# Shaping a nanobody against a YlbF family regulator

A glutamine on a helix of the target, a YlbF family regulator from Gemmatimonadota, lies where two loops of a nanobody meet. Its side chain can both donate and accept hydrogen bonds, and it has acidic and hydrophobic neighbors. All structures and binding effects described here are computed predictions, not experimental findings.

Target sequence: MLEDKANELGRLIGQSPEYQGLKRTSDALNDDREAVALLQRMEKLRGEAQQLIQRGENPTEEMEKQLDELLEKIQQQSVYQRAVAAQENFDKLMLRVNQWIMDGMKKGAASPIITLS

Starting nanobody: QVQLVESGGGLVQAGGSLRLSCAASGFSIGSYTMGWYRQAPGKQRELVAAIFLRGGTNYADFVEGRFTISRGNAKNTVYLQMNSLSVEDTAVYYCATIGRFLFFDYKDYWGQGTQVTVSS

Modelled complex:
């Protein structure tokens, strides 16, 4: 059954080193007060820049410099480095999974019809 | 309101270039792995390029070094520079999210697409 196979795939993904690493490192990042504070400041600045863009304006050079400074600070945090690396590994896994699904659909669409006459 | 809007498509001669843009609103692209996909008539949608949180990139084999994905976090925009275009590149190109940093959120956001047509 299609649903059963989809749930089994989800279970295997959840058991993968990539998913487990993402979960572990995300929890560690969210427990780090300095990292959380930097991320919150980055998100606030991103929101302000986005409001300018929605009005047809460009973010100021000062906003770009502030974002770059915050990125430098958070990138020095080992808890952030580990979380970002884990996210990239998981994203790479999911890209491969999506390709495997696409390949499977191509094989399924190539009908093995051998009895038409 | 979450929205991705592609632009920059059009008609171009084989060997030509186009630069696609994907403007995001309602979320920060800096928190996502972003991608460009394409779909030609009668074909399945396929990944063209991805850009990860730290700026690393991944390209489909058919790109063969001709395309470059990039982003401007302050402008909340993802770009696809397409060079040396051929007729096989004719498709609707879509910008989409692939993964969200800090959340196990499986919501995929997709743009409406921009048509790229390469004439010989």

Numbering runs sequentially along each chain, without an antibody scheme. Target residues are always labeled as such, and all others belong to the binder. Each mutant is built on the best design so far, initially the starting nanobody, and is compared with it.

## The helical face under CDR2 and CDR3

F52 in CDR2 lies against target E88, D91, K92 and L95, while G99 in CDR3 grazes target D91. Does F52A with G99T leave the target bound more firmly? No, less firmly, by prediction, and neither mutation is kept. The mutant cannot be placed reliably on the target. Removing a broad ring or crowding the glycine's position could each be responsible.

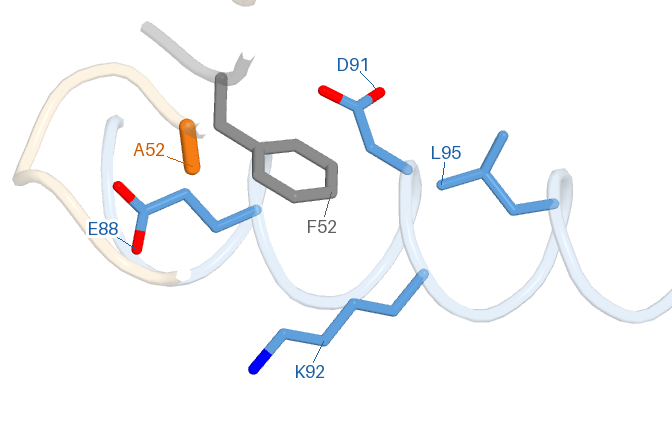
F52A is shown with the old side chain in gray, the new one in orange, and target E88, D91, K92 and L95 in blue. Each close-up shows one of several predicted models, with close polar atoms joined by dashes; the description keeps to bonds found in a majority of the models.

F101 in CDR3 nestles among target L29, Y80, A83, V84 and Q87. Should F101I be considered a downgrade? No, it is predicted to be a lateral move, and F101 stays. The isoleucine finds no lasting contact and the binder shifts: L102 gains target L22, while F104 leaves target Y19 and L22, and Q44 leaves target M102. The contacts do not explain why these losses cost so little.

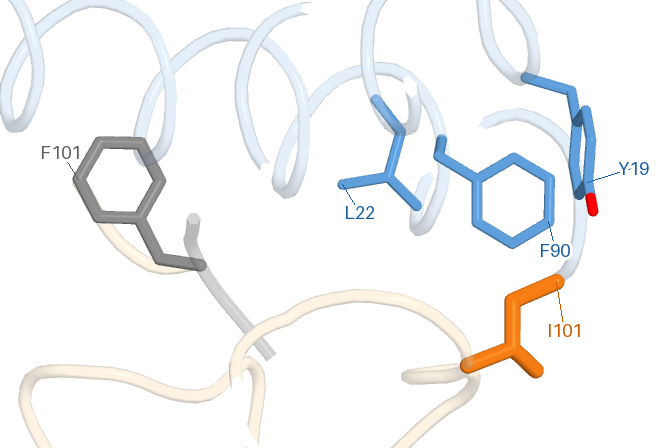
F101I is shown with target Y19, L22 and F90, with the old binder laid onto the new pose.

A50 in CDR2 just reaches target L95. What is the expected outcome of A50L? Probably diminished binding, so alanine remains. No dependable bound arrangement emerges. Although leucine suits a hydrophobic neighbor chemically, there may be too little room for it here.

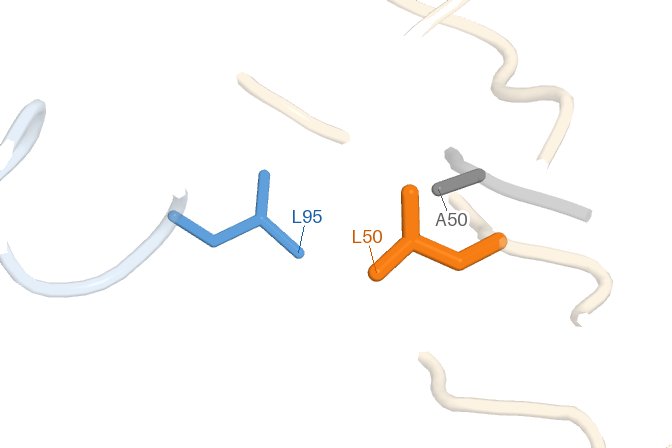
A50L is shown with target L95.

Y106 in CDR3 has no consistent partner on the target. Would Y106L make the nanobody bind any differently? No, essentially no differently in the model, and it is set aside. Leucine also finds no partner, which fits an exchange at a position doing little in this design.

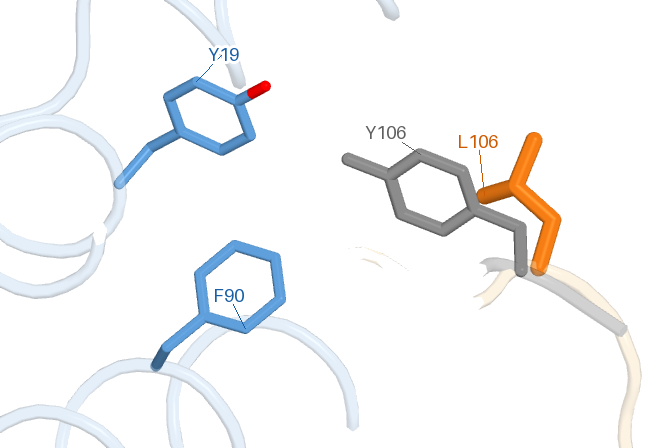
Y106L is shown with target Y19 and F90.

G99 brushes target D91, and D108, also in CDR3, makes no lasting contact. Do G99A and D108Y give a firmer hold? No, the predicted hold is just as firm, and neither is kept. A99 lightly touches target Q87 and D91, and Y108 grazes target N98. Hydrogen bonds appear from S31 to target E43 and from Y106 to target D91, but these may do little more than replace bonds to water.

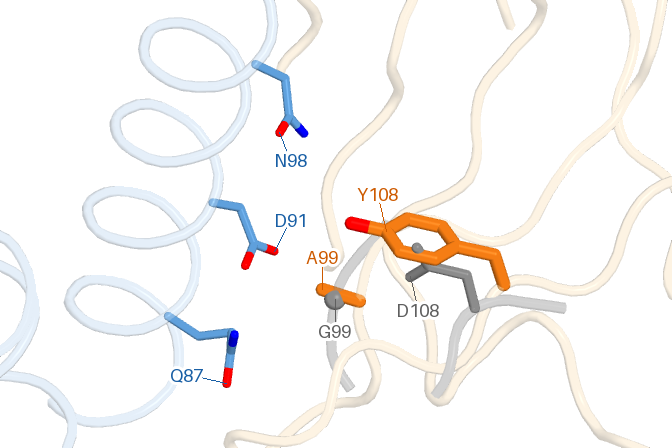
G99A and D108Y are shown with target Q87, D91 and N98.

R100 in CDR3 only skims target Q87. Is R100G a step down? No, the prediction is a step sideways, and R100 stays. The glycine lies lightly against target Q87 and D91, while F103 settles onto target L22 and S26. Either the arginine side chain contributes little or the new packing offsets its loss.

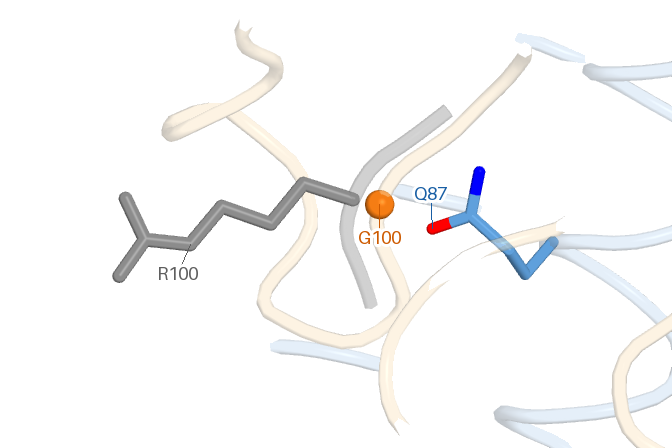
R100G is shown with target Q87.

S31 in CDR1 has no regular contact, whereas F104 in CDR3 rests on target Y19, L22 and K23. What should we expect from S31K with F104V? Probably unchanged binding, so neither is adopted. Neither new side chain engages the target steadily. The patch under F104 may therefore matter less than its appearance suggests, although the paired mutation leaves this uncertain.

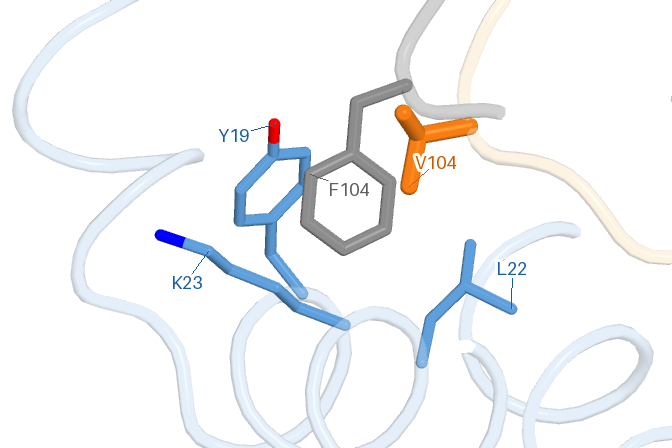
F104V is shown with target Y19, L22 and K23.

Neither G56 in CDR2 nor F103 in CDR3 keeps in contact with the target. Would G56S with F103S change binding? Yes, the mutant is predicted to bind far more strongly, and it becomes the best design so far. S56 forms a hydrogen bond to target E88, and S103 lightly touches target L22 and Q87. A hydroxyl suits the glutamate's carboxylate, and shedding an unused ring may help CDR3 settle, but this pair cannot separate the two effects.

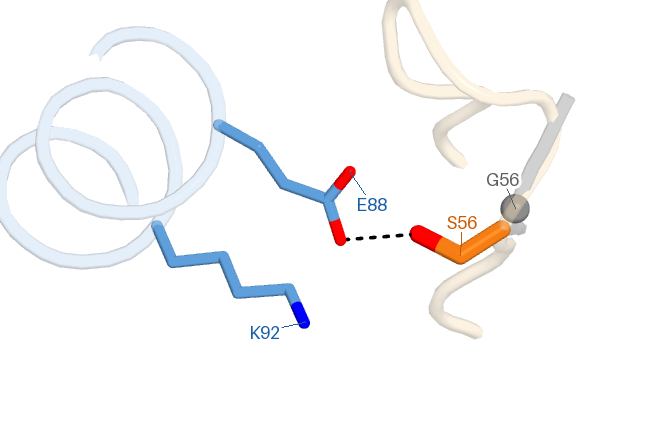
G56S is shown with target E88 and K92.

S28 in CDR1 grazes target R46, and F101 occupies the largely hydrophobic pocket of target L29, Y80, A83, V84 and Q87. Do S28G and F101Y leave the target held more firmly? No, far less firmly in the model, and both are dropped. G28 skims target E43 and R46, while Y101 keeps only a faint touch on target Q87. L102 loses a backbone hydrogen bond to that glutamine, though framework A74 gains contact with target P59. Since isoleucine is tolerated at 101, leaving the pocket is an incomplete explanation. The tyrosine hydroxyl may push the loop out of place, and S28G may also contribute.

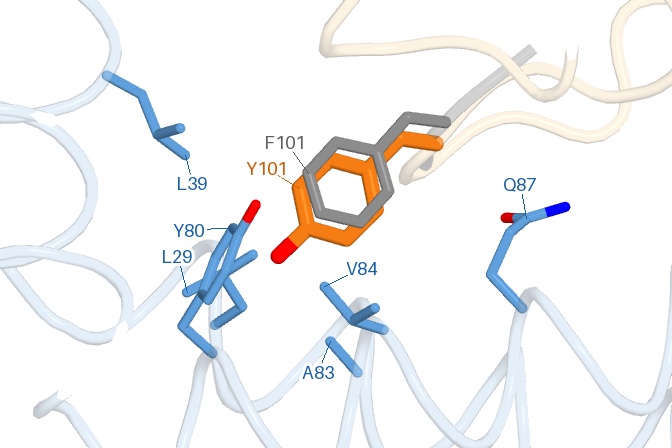
F101Y is shown with target L29, L39, Y80, A83, V84 and Q87.

## CDR2 along the acidic helix

L53 leans on target Q87. Does L53I count as a downgrade? Yes, a predicted downgrade, so leucine is retained. Isoleucine makes only glancing contact with target V84 and Q87. It is the same size but branches nearer the backbone, which probably spoils the fit.

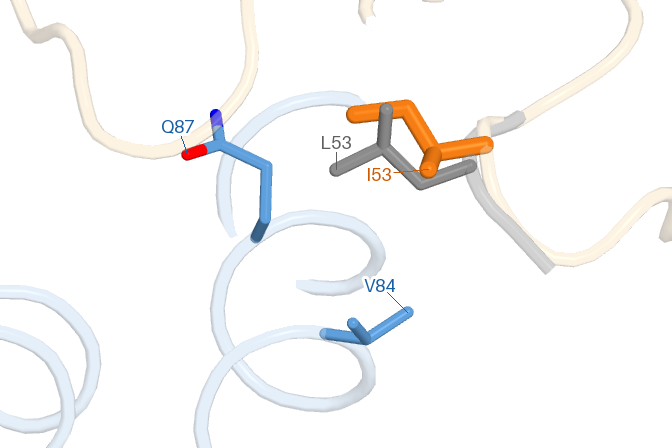
L53I is shown with target V84 and Q87.

R54 lies along target V84 and A85 and forms a salt bridge with target E88. What is the expected effect of R54G? Probably improved binding, and the mutation is carried forward. Glycine retains only a light touch on target V84, so the contacts do not explain the gain. Perhaps the loop turns more easily, or holding a long, flexible arginine in place costs more than its salt bridge returns.

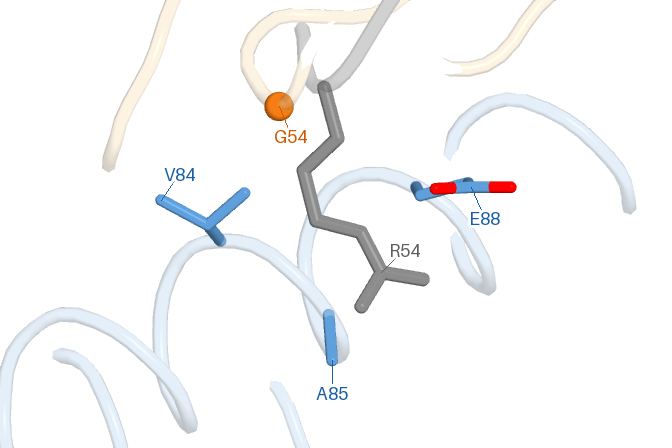
R54G is shown with target V84, A85 and E88.

N58 has no settled contact with the target. Would the N58I mutant bind any differently? Yes, more strongly by prediction, making it the best design so far. I58 brushes target K92 and L95, and framework N76 gains a hydrogen bond to target Q50. A hydrophobic side chain plausibly suits the leucine and the carbon stretch of the lysine better than an amide does.

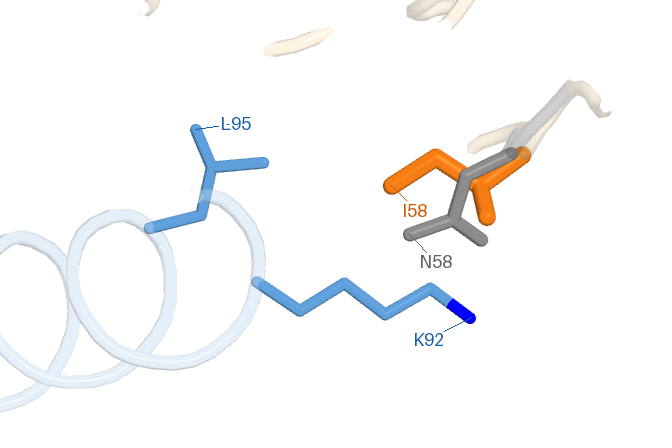
N58I is shown with target K92 and L95.

F52 now covers target E88, D91 and K92. Does F52E tighten the grip on the target? No, the computed grip is far weaker, and F52 stays. The model finds no trustworthy placement for this mutant. The likely reason is that it removes a flat packing surface and brings a negative charge close to acidic target residues.

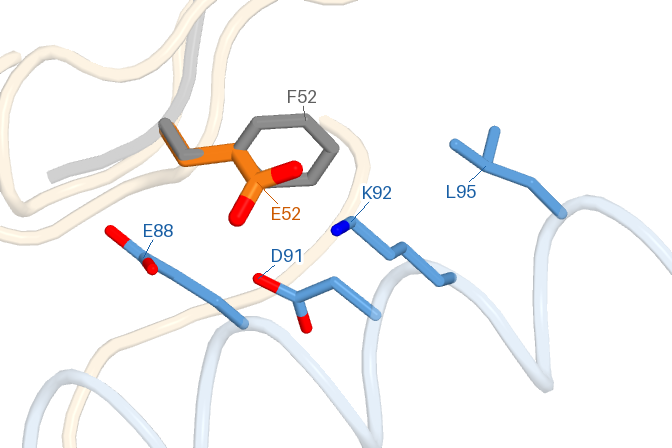
F52E is shown with target E88, D91, K92 and L95.

## Polar contacts of CDR1 and CDR3

In CDR1, S31 now forms a hydrogen bond to target E43, as T33 does to target D91. Is S31E with T33H a downgrade? Yes, a large predicted downgrade, and both are discarded. The bound arrangement is too uncertain to assign new contacts. Glutamate could repel target E43, and histidine could be too bulky to replace threonine, but neither can be singled out.

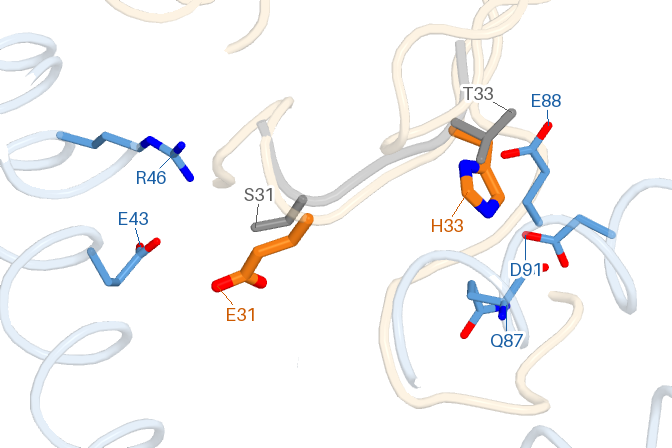
T33H and S31E are shown with target E43, R46, Q87, E88 and D91.

S103 in CDR3 now makes a hydrogen bond through its backbone to target Q87. What outcome is expected for S103L? Probably diminished binding, so serine remains. L103 merely grazes target Q87, without that bond. Packing is also lost between Q44 and target K106, F101 and target L39, and F104 and target L22. Together with the earlier mutant that replaces F103, this suggests that a small or polar residue here helps the loop sit properly.

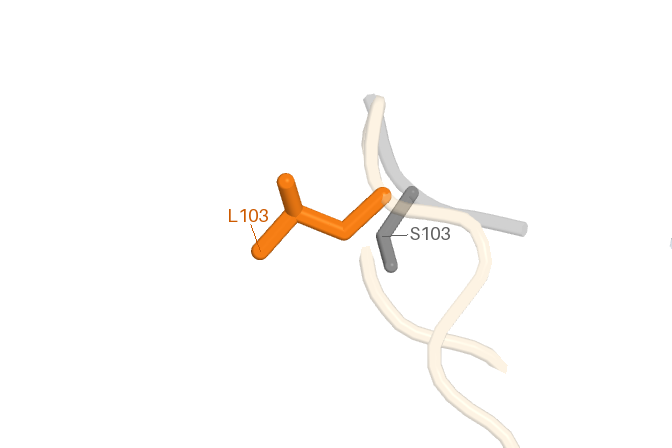
S103L is shown, with no target residue near enough to be drawn.

G30 in CDR1 is just within reach of target R46, while K107 in CDR3 has no stable partner. Would G30D with K107Q alter binding? Yes, the pair is predicted to strengthen it, and both are kept. D30 rests against target R46 and forms a salt bridge with it, whereas Q107 remains unengaged. N76 loses its bond to target Q50, and F101 its contact with target L39. The new charge pair is an appealing explanation, but no mutant tests it apart from K107Q.

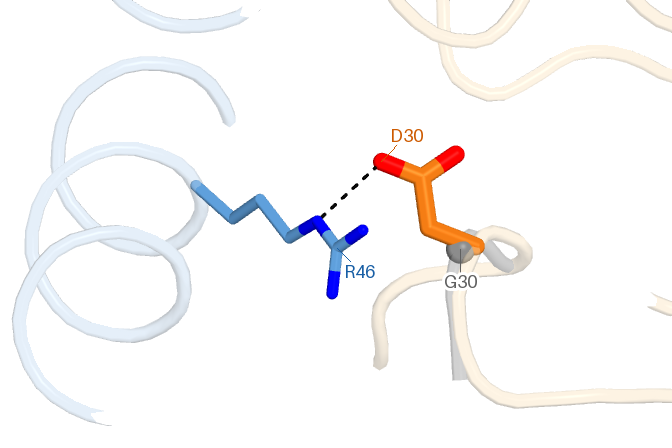
G30D is shown with target R46.

In CDR3, L102 sits against target S26 and L29 with its backbone bonded to target Q87, and Y106 now rests on target M94. Do L102S and Y106F leave the target bound more firmly? No, just as firmly in the prediction, and neither is adopted. S102 keeps the backbone bond and forms a hydrogen bond to target S26, while F106 spreads over target M94, L95 and N98. Q44 gains a hydrogen bond to the backbone of target M102, and F101 trades target Q87 for target L39. These gains and losses appear to balance.

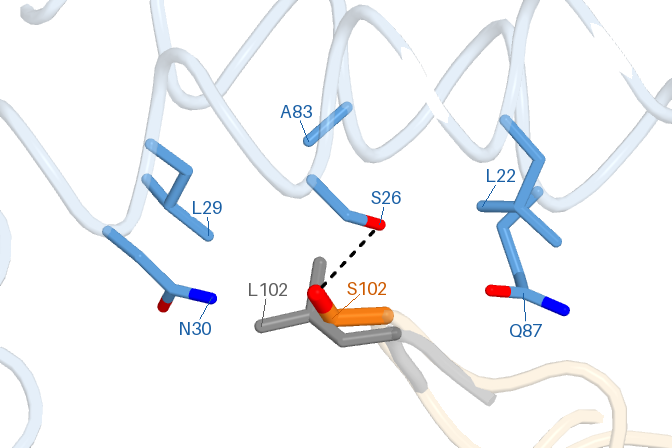
L102S is shown with target L22, S26, L29, N30, A83 and Q87.

## The whole interface

The best design overall carries G30D, R54G, G56S, N58I, F103S and K107Q. It is predicted to bind far better than the starting nanobody, and its interface is modelled with confidence.

Final sequence: QVQLVESGGGLVQAGGSLRLSCAASGFSIDSYTMGWYRQAPGKQRELVAAIFLGGSTIYADFVEGRFTISRGNAKNTVYLQMNSLSVEDTAVYYCATIGRFLSFDYQDYWGQGTQVTVSS

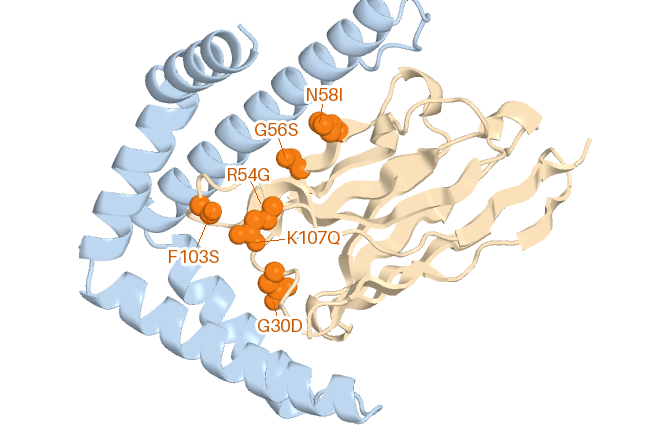
The final complex is shown with the target in pale blue, the binder in pale orange, and side chains that differ from the start as orange spheres.

The predictions favor a binder that wraps around target Q87, with backbone hydrogen bonds from R100, L102 and S103 and packing from L53. Serine is preferred to leucine at 103, and leucine to isoleucine at 53. Nearby, F101 fills the pocket around target L29 and A83, F104 covers target Y19, L22, K23 and F90, and Y106 meets target M94. These aromatic positions appear more forgiving, since mutants with aliphatic replacements hold about level.

Along the acidic stretch at target E88 and D91, the predictions favor an aromatic ring at 52, small hydroxyl-bearing side chains at 33 and 56, and glycine over arginine at 54. Around target L95, where L47 and I98 pack, they favor a small residue at 50 and a hydrophobic one at 58. Elsewhere, an acidic residue at 30 complements target R46, and framework Q44 reaches target M102 and K106. The support for positions 30, 33 and 56 comes only from paired mutations.

The same predictions argue against negative charge at 52 and leucine's bulk at 50 or 103. With less certainty about which mutation is responsible, they also argue against F52A with G99T, S28G with F101Y, and S31E with T33H.